The target is a carrier domain-containing protein from Campylobacterales.

Target sequence: MKINLLKKEEKMETKIIKIASELFESNITIESKIGDVENWDSLGQINLFMAIESDLGLSFDPDDVIANDTIKKIIELIDRNKL

Starting antibody Fv, with heavy (HC) and light (LC) chains each numbered sequentially: VH: EVKLHQSGAELVNPGASVKISCKAPGYTFTKSGVEWVKQRPGHGLEWIGEIRPKKGKTNYNEKFKDKATFTADTSSNTAYMQLSSLTSDDSAVYYCAKNMFKYWGQGTTVTVSS VL: DIELTQSPSSMYASLGERVTITCKASQDISEILNWFQQKPGKSPKTLIYHTDNLEDGVPSRFSGSGSGQDYSLIISSLEFEDMGIYYCLQGYQTPLTFGGGTKLELK

Modelled complex:
Amino acid sequence: MKINLLKKEEKMETKIIKIASELFESNITIESKIGDVENWDSLGQINLFMAIESDLGLSFDPDDVIANDTIKKIIELIDRNKL
Amino acid sequence: EVKLHQSGAELVNPGASVKISCKAPGYTFTKSGVEWVKQRPGHGLEWIGEIRPKKGKTNYNEKFKDKATFTADTSSNTAYMQLSSLTSDDSAVYYCAKNMFKYWGQGTTVTVSS
Amino acid sequence: DIELTQSPSSMYASLGERVTITCKASQDISEILNWFQQKPGKSPKTLIYHTDNLEDGVPSRFSGSGSGQDYSLIISSLEFEDMGIYYCLQGYQTPLTFGGGTKLELK
């Protein structure tokens, strides 16, 4: 039995922070927001949501992409939307 | 492979200032922030803060906010950390790092004479 | 600030032994924890990021695990080149903080 097969389901905040960290090649904290990290600008916000959609199999309205510009807001959005 | 090159060792008087440089390859300099870390013998590692070179945005550990000042020069692909009002507690090896600490400089030893 | 407590602070182990080093956080850090190796006179080298992701060029005998407040670095079969000091770092919340280190020495 491979150890990877025993890994627990990751929490949503862990998933979002890891996705953002990989995308922006920077340390992302639970407190991070647009502008805090290199390339997390308007285009970076779009790219972040695209990466989240791809990794988690979700779909977001454009208004939600614009409005949810912090790690906490993104997590809250996903938790509210039981897609 | 990304290599970060830091300026050489410094021997300085108490109360003086020192400026440490950290040069990165130009193709990666503005793609991620520069982290600064302090290591004192027997005291482990402390995060001083970071600078985002593209816009110059800084984030300081509160413990170092009045001690350290970060700047970056995108034309030379070099980040700088200035340490001011030096005391013996500032004697340490200082590192720069990039890309979630994937790449580290070789370290710069600062010795504050007593 | 989030405190990271590493255990043990130092240890001796033989070639080929399994080594486990632990890092306990003062609060849940959601697996945002990295492991570093530092050899005498050298810069730290990242081994593992975000609990269990092995950096490029790091031997597969290194692995990481954990969740919540409790994290471990495992060396499955100790080699000569594994001597040094090991540090954990949490990246969950600023200020970023390191553990106190674990010195690993061969018997």

All structures and outcomes here are computed predictions, with no experiment behind them.

## Candidate 1: LC Y92P

LC Y92P comes out far behind the starting design in the prediction. In CDR-L3, Tyr92 hydrogen-bonds to target Glu13, lies against Glu13, Ile17 and Ile30, and pairs its backbone with that of Ile30. With proline, the antibody can no longer be placed reliably on the target. Proline lacks both the aromatic ring and a backbone NH, so it probably undermines several interactions at once.

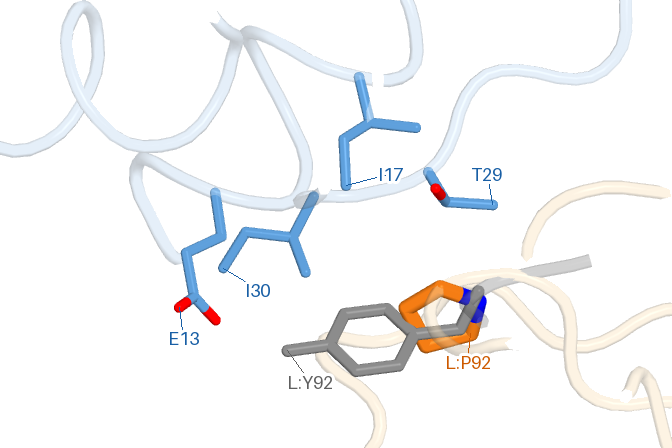
LC Y92P, with the old side chain in gray, the new one in orange, and target Glu13, Ile17, Thr29 and Ile30 in blue. Each close-up shows one of several predicted models, with close polar atoms joined by dashes; the text counts only contacts that most of the models share.

## Candidate 2: HC M100T

HC M100T ranks lower than the start. Met100 in CDR-H3 stretches across target Ser21, Ser26 and Asn27, whereas threonine reaches only Asn27, adding a hydrogen bond to its backbone. That bond, even with new packing between HC Lys54 and target Glu38, apparently does not repay the loss of a long, flexible side chain.

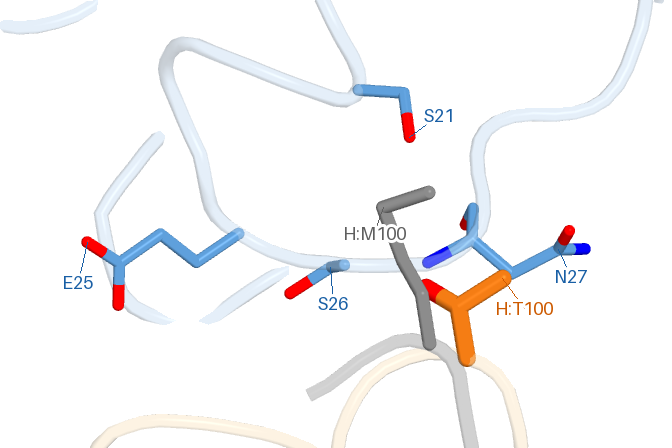
HC M100T beside target Ser21, Glu25, Ser26 and Asn27.

## Candidate 3: HC N99W

HC N99W is predicted to be damaging. Asn99 in CDR-H3 only grazes target Glu25, and tryptophan packs against it. Elsewhere, HC Lys54 gains packing with target Glu38, but HC Arg52 loses its packing with target Asp36. The bulky indole may buy local contact at the expense of the wider fit.

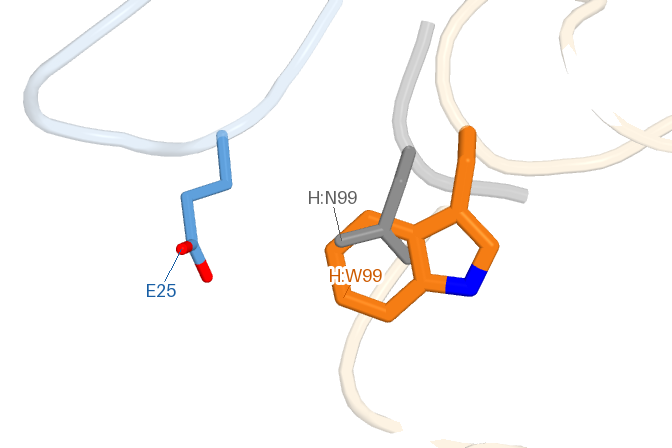
HC N99W next to target Glu25.

## Candidate 4: HC S32N

HC S32N comes out ahead in the prediction and becomes the running best. Ser32 in CDR-H1 makes only glancing contact with target Glu25, Ser26 and Glu38. Asparagine reaches farther and hydrogen-bonds to the Glu25 backbone, while HC Asn99 now settles against the same residue. The amide probably helps hold this target loop against the heavy chain.

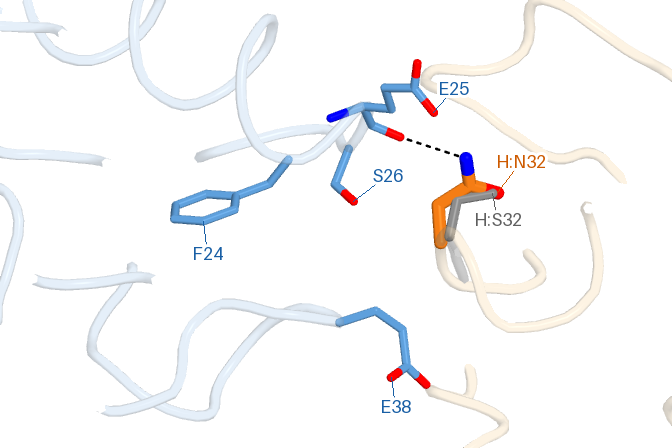
HC S32N with target Phe24, Glu25, Ser26 and Glu38.

## Candidate 5: HC G33Y + LC Y49R

HC G33Y + LC Y49R ranks far lower than the running best. In CDR-H1, where Gly33 hardly meets the target, tyrosine packs against target Asp36 and Val37 and bonds to the Asp36 backbone. In the LC framework, arginine gives up the hydrogen bond from Tyr49 to target Glu22.

HC Lys31 gains a salt bridge to target Glu25, but HC Pro53, Lys54 and Asn99 lose contacts with target Glu38, Asn39 and Glu25, respectively. A large ring replacing glycine could displace neighboring loops, though neither mutation can be blamed alone.

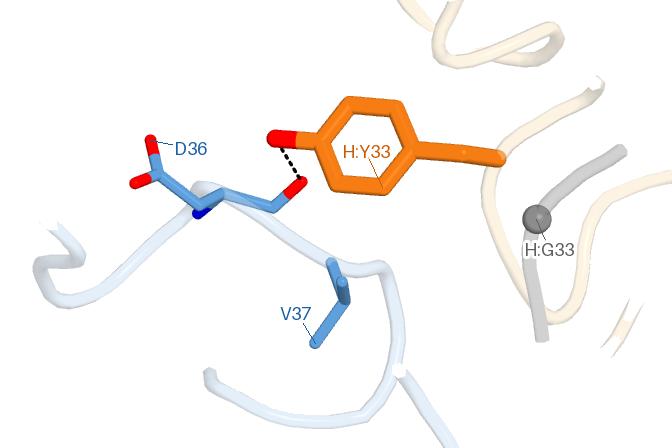
HC G33Y beside target Asp36 and Val37.

## Candidate 6: HC T30K + HC N32Q

The prediction puts HC T30K + HC N32Q behind the running best. Position 30 in CDR-H1 stays peripheral, close to target Glu38. Gln32 rests against target Glu25 without the backbone hydrogen bond of Asn32, and the contacts of HC Pro53, Lys54 and Asn99 with target Glu38, Asn39 and Glu25 are lost. Glutamine may be a methylene too long to place its amide, although the lysine could also contribute.

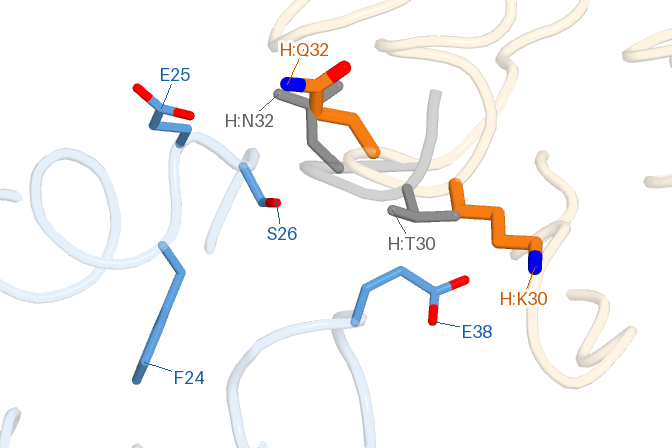
HC N32Q and HC T30K with target Phe24, Glu25, Ser26 and Glu38.

## Candidate 7: HC M100L + LC E31R

HC M100L + LC E31R ranks lower. Leucine, like threonine, keeps target Asn27 but loses Ser21 and Ser26. In CDR-L1, arginine turns a like-charge encounter with target Glu10 into a salt bridge and retains contact with Thr14.

Some packing is gained elsewhere, but hydrogen bonds disappear from HC Asn32 to target Glu25 and from LC Thr94 to target Glu31. Losing methionine's reach plausibly outweighs the improved charge pairing, but the two effects are not separated.

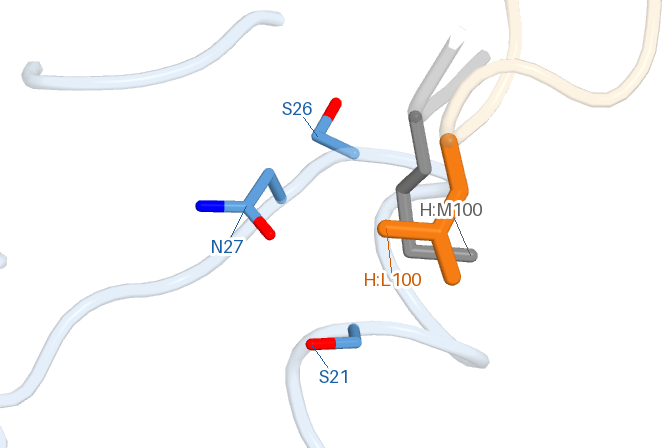
HC M100L beside target Ser21, Ser26 and Asn27.

## Candidate 8: LC I32V + LC E55L

LC I32V + LC E55L is predicted to be advantageous, and both mutations join HC S32N in the running best. Valine in CDR-L1 keeps isoleucine's contact with target Ile17, while position 55 in CDR-L2 has no consistent target contact before or after.

The differences appear around them: LC His50 now meets target Ile17, LC Asn53 hydrogen-bonds to target Lys18, and LC Thr94 loses its bond to target Glu31. The smaller valine may let the light chain sit closer to the helix, but an indirect effect of Leu55 is also possible.

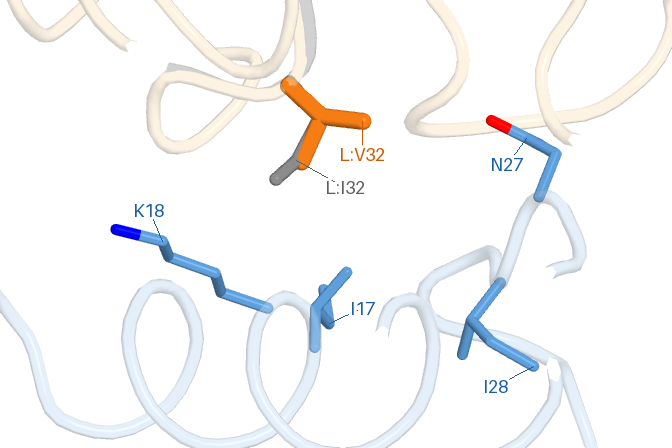
LC I32V with target Ile17, Lys18, Asn27 and Ile28.

## Candidate 9: LC Y92D

LC Y92D is predicted to be severely damaging. No dependable binding arrangement emerges, so there are no new contacts to read. Aspartate would remove the ring from target Ile17 and Ile30 and bring a negative charge near Glu13, a likely mismatch in both shape and charge.

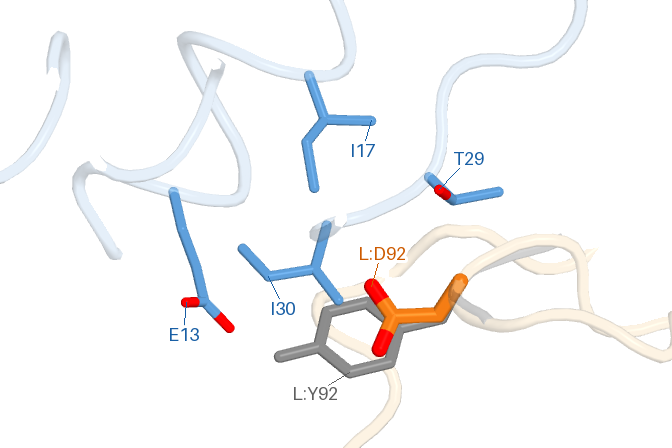
LC Y92D laid onto the earlier design's pose, with target Glu13, Ile17, Thr29 and Ile30.

## Candidate 10: LC Y92F

With LC Y92F, the design ranks lower than the running best. Phenylalanine preserves the packing against target Ile17 and Ile30 and the backbone pairing, but loses both the hydrogen bond and the packing with Glu13. The milder setback compared with proline or aspartate suggests that the ring secures the pose and the hydroxyl adds to it.

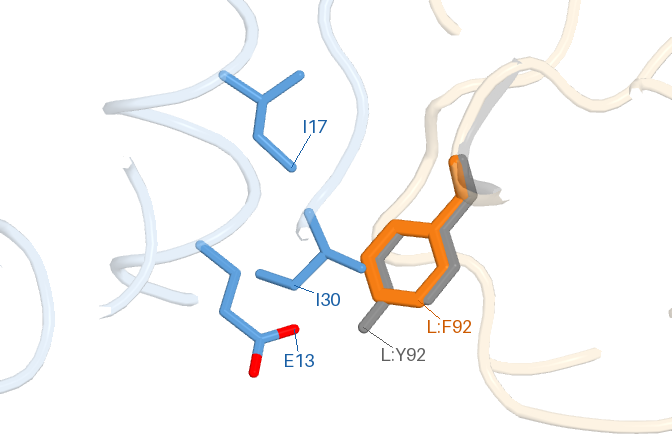
LC Y92F beside target Glu13, Ile17 and Ile30.

## Candidate 11: HC N99V

HC N99V comes out behind in the prediction. In the running best, Asn99 packs against target Glu25, which valine scarcely reaches. Since tryptophan also ranks lower despite making that contact, a compact polar side chain may be the better neighbor for this acidic residue.

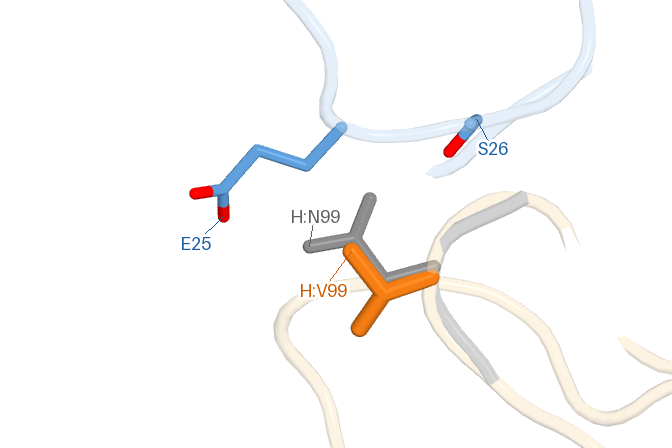
HC N99V near target Glu25 and Ser26.

## Candidate 12: LC T94L

LC T94L is predicted to be tolerated, ranking about level, and is not carried forward. Thr94 in CDR-L3 now only brushes target Thr29 and Glu31. Leucine packs against Thr29, but this extra contact seems to add little.

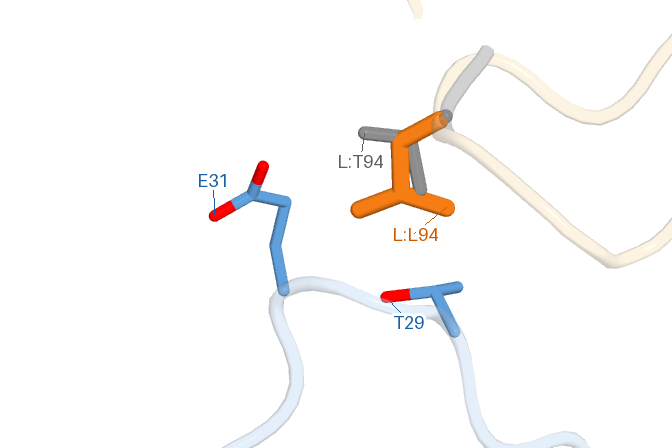
LC T94L with target Thr29 and Glu31.

## Candidate 13: LC Y49N + LC T94H

LC Y49N + LC T94H leaves the ranking essentially unchanged, and the running best stands. Histidine, like leucine, leans on target Thr29, while the short Asn49 loses tyrosine's hydrogen bond and packing with target Glu22. HC Met100 also loses target Ser21, and LC Asn53 its bond to target Lys18. Either these contacts matter little or histidine compensates for them.

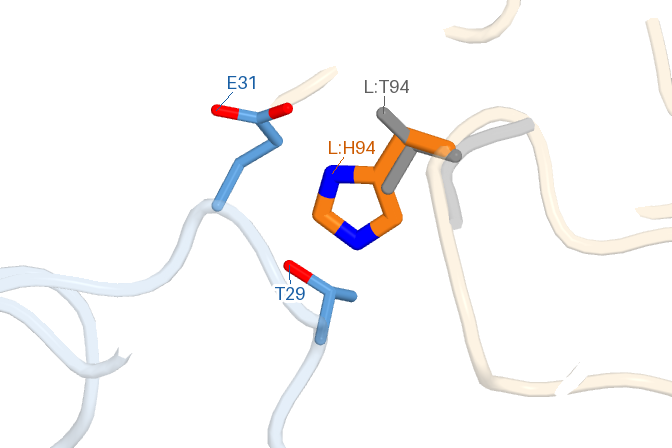
LC T94H with target Thr29 and Glu31.

## Candidate 14: HC P53G

HC P53G falls far behind in the prediction. Pro53 in CDR-H2 sits against target Glu38, and glycine leaves only a trace of that contact. HC Arg52 loses packing with target Asp36 and gains a bond to the Asn27 backbone, while LC Thr94 regains its bond to target Glu31. These changes hardly explain so large a drop. Proline's rigidity may hold the loop in a shape that flexible glycine cannot maintain.

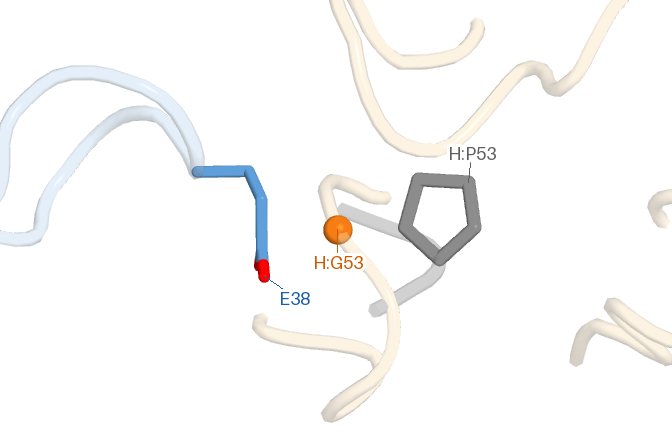
HC P53G next to target Glu38.

## Candidate 15: HC R52Q

HC R52Q ranks higher and is carried into the running best. Arg52 in CDR-H2 lies along target Asp36, Val37 and Glu38, bonding to the Asp36 backbone. Glutamine releases Asp36, keeps the other two and bonds to the Glu38 backbone instead.

HC Lys55 also gains packing with target Gly35 and Val37, and a hydrogen bond from its own backbone to Glu38. Although this target loop is acidic, arginine makes no salt bridge here, and the shorter, neutral amide probably allows a closer fit.

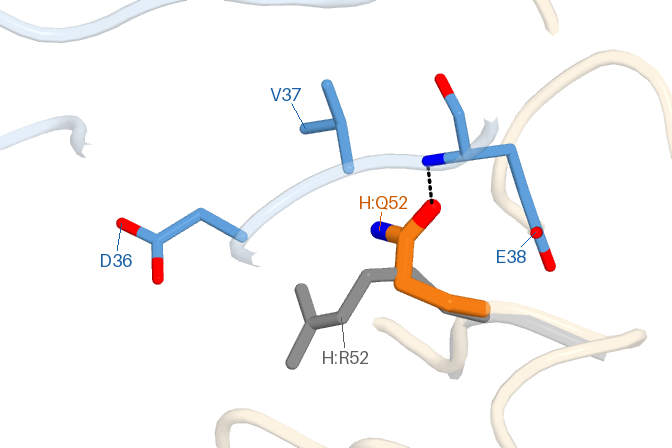
HC R52Q beside target Asp36, Val37 and Glu38.

## Candidate 16: HC K55R + LC N53T

HC K55R + LC N53T ranks about even with the running best and is not retained. In CDR-H2, arginine keeps lysine's contacts with target Gly35 and Glu38, exchanging Val37 packing for hydrogen bonds to the backbones of Val37 and Trp40. In CDR-L2, threonine bonds to target Lys18 as asparagine does. Both appear to do much the same job as the residues they replace.

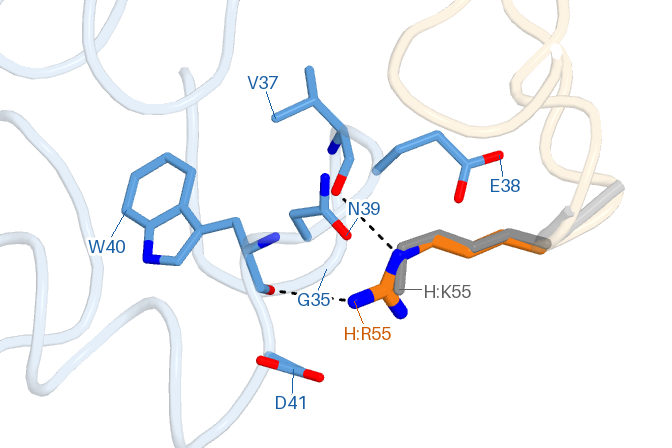
HC K55R with target Gly35, Val37, Glu38 and Trp40 among the residues drawn.

## The final design and what the target favors

The overall best is candidate 15, carrying HC S32N + HC R52Q + LC I32V + LC E55L. It ranks far higher than the start, and its interface is predicted with confidence.

Final sequence: VH: EVKLHQSGAELVNPGASVKISCKAPGYTFTKNGVEWVKQRPGHGLEWIGEIQPKKGKTNYNEKFKDKATFTADTSSNTAYMQLSSLTSDDSAVYYCAKNMFKYWGQGTTVTVSS VL: DIELTQSPSSMYASLGERVTITCKASQDISEVLNWFQQKPGKSPKTLIYHTDNLLDGVPSRFSGSGSGQDYSLIISSLEFEDMGIYYCLQGYQTPLTFGGGTKLELK

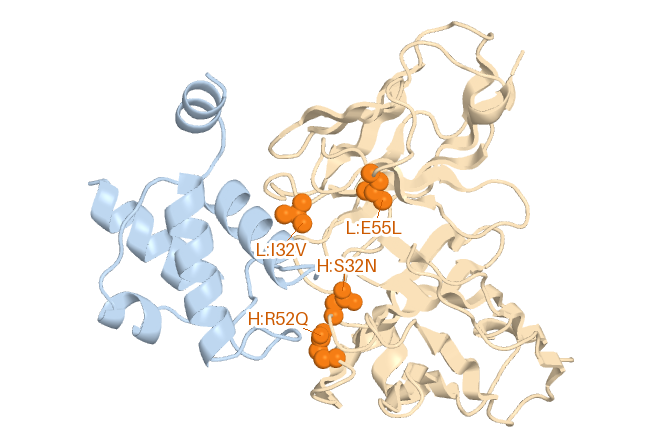
The whole final complex, with the target in pale blue, the binder in pale orange and the side chains that differ from the start as orange spheres.

On the light chain, the predictions favor tyrosine at position 92, with its ring against target Ile17 and Ile30 and a hydrogen bond to Glu13. They also favor a small hydrophobic valine at LC 32 against target Ile17, though only its pairing with LC Leu55 is tested. LC 94 appears permissive.

On the heavy chain, they favor amides of suitable length to reach the target's backbone: Asn32 for target Glu25 and Gln52 for target Glu38. Alongside these, they prefer compact, polar Asn99, long, flexible Met100 and rigid Pro53.

The changes to avoid are removing the ring at LC 92, placing glycine at HC 53, shortening HC 100 and making HC 99 hydrophobic. Tyrosine at HC 33 combined with arginine at LC 49 is also strongly disfavored. An added contact or positive charge is not enough by itself, and the predictions tend to reward mutations that also bring neighboring residues into contact with the target.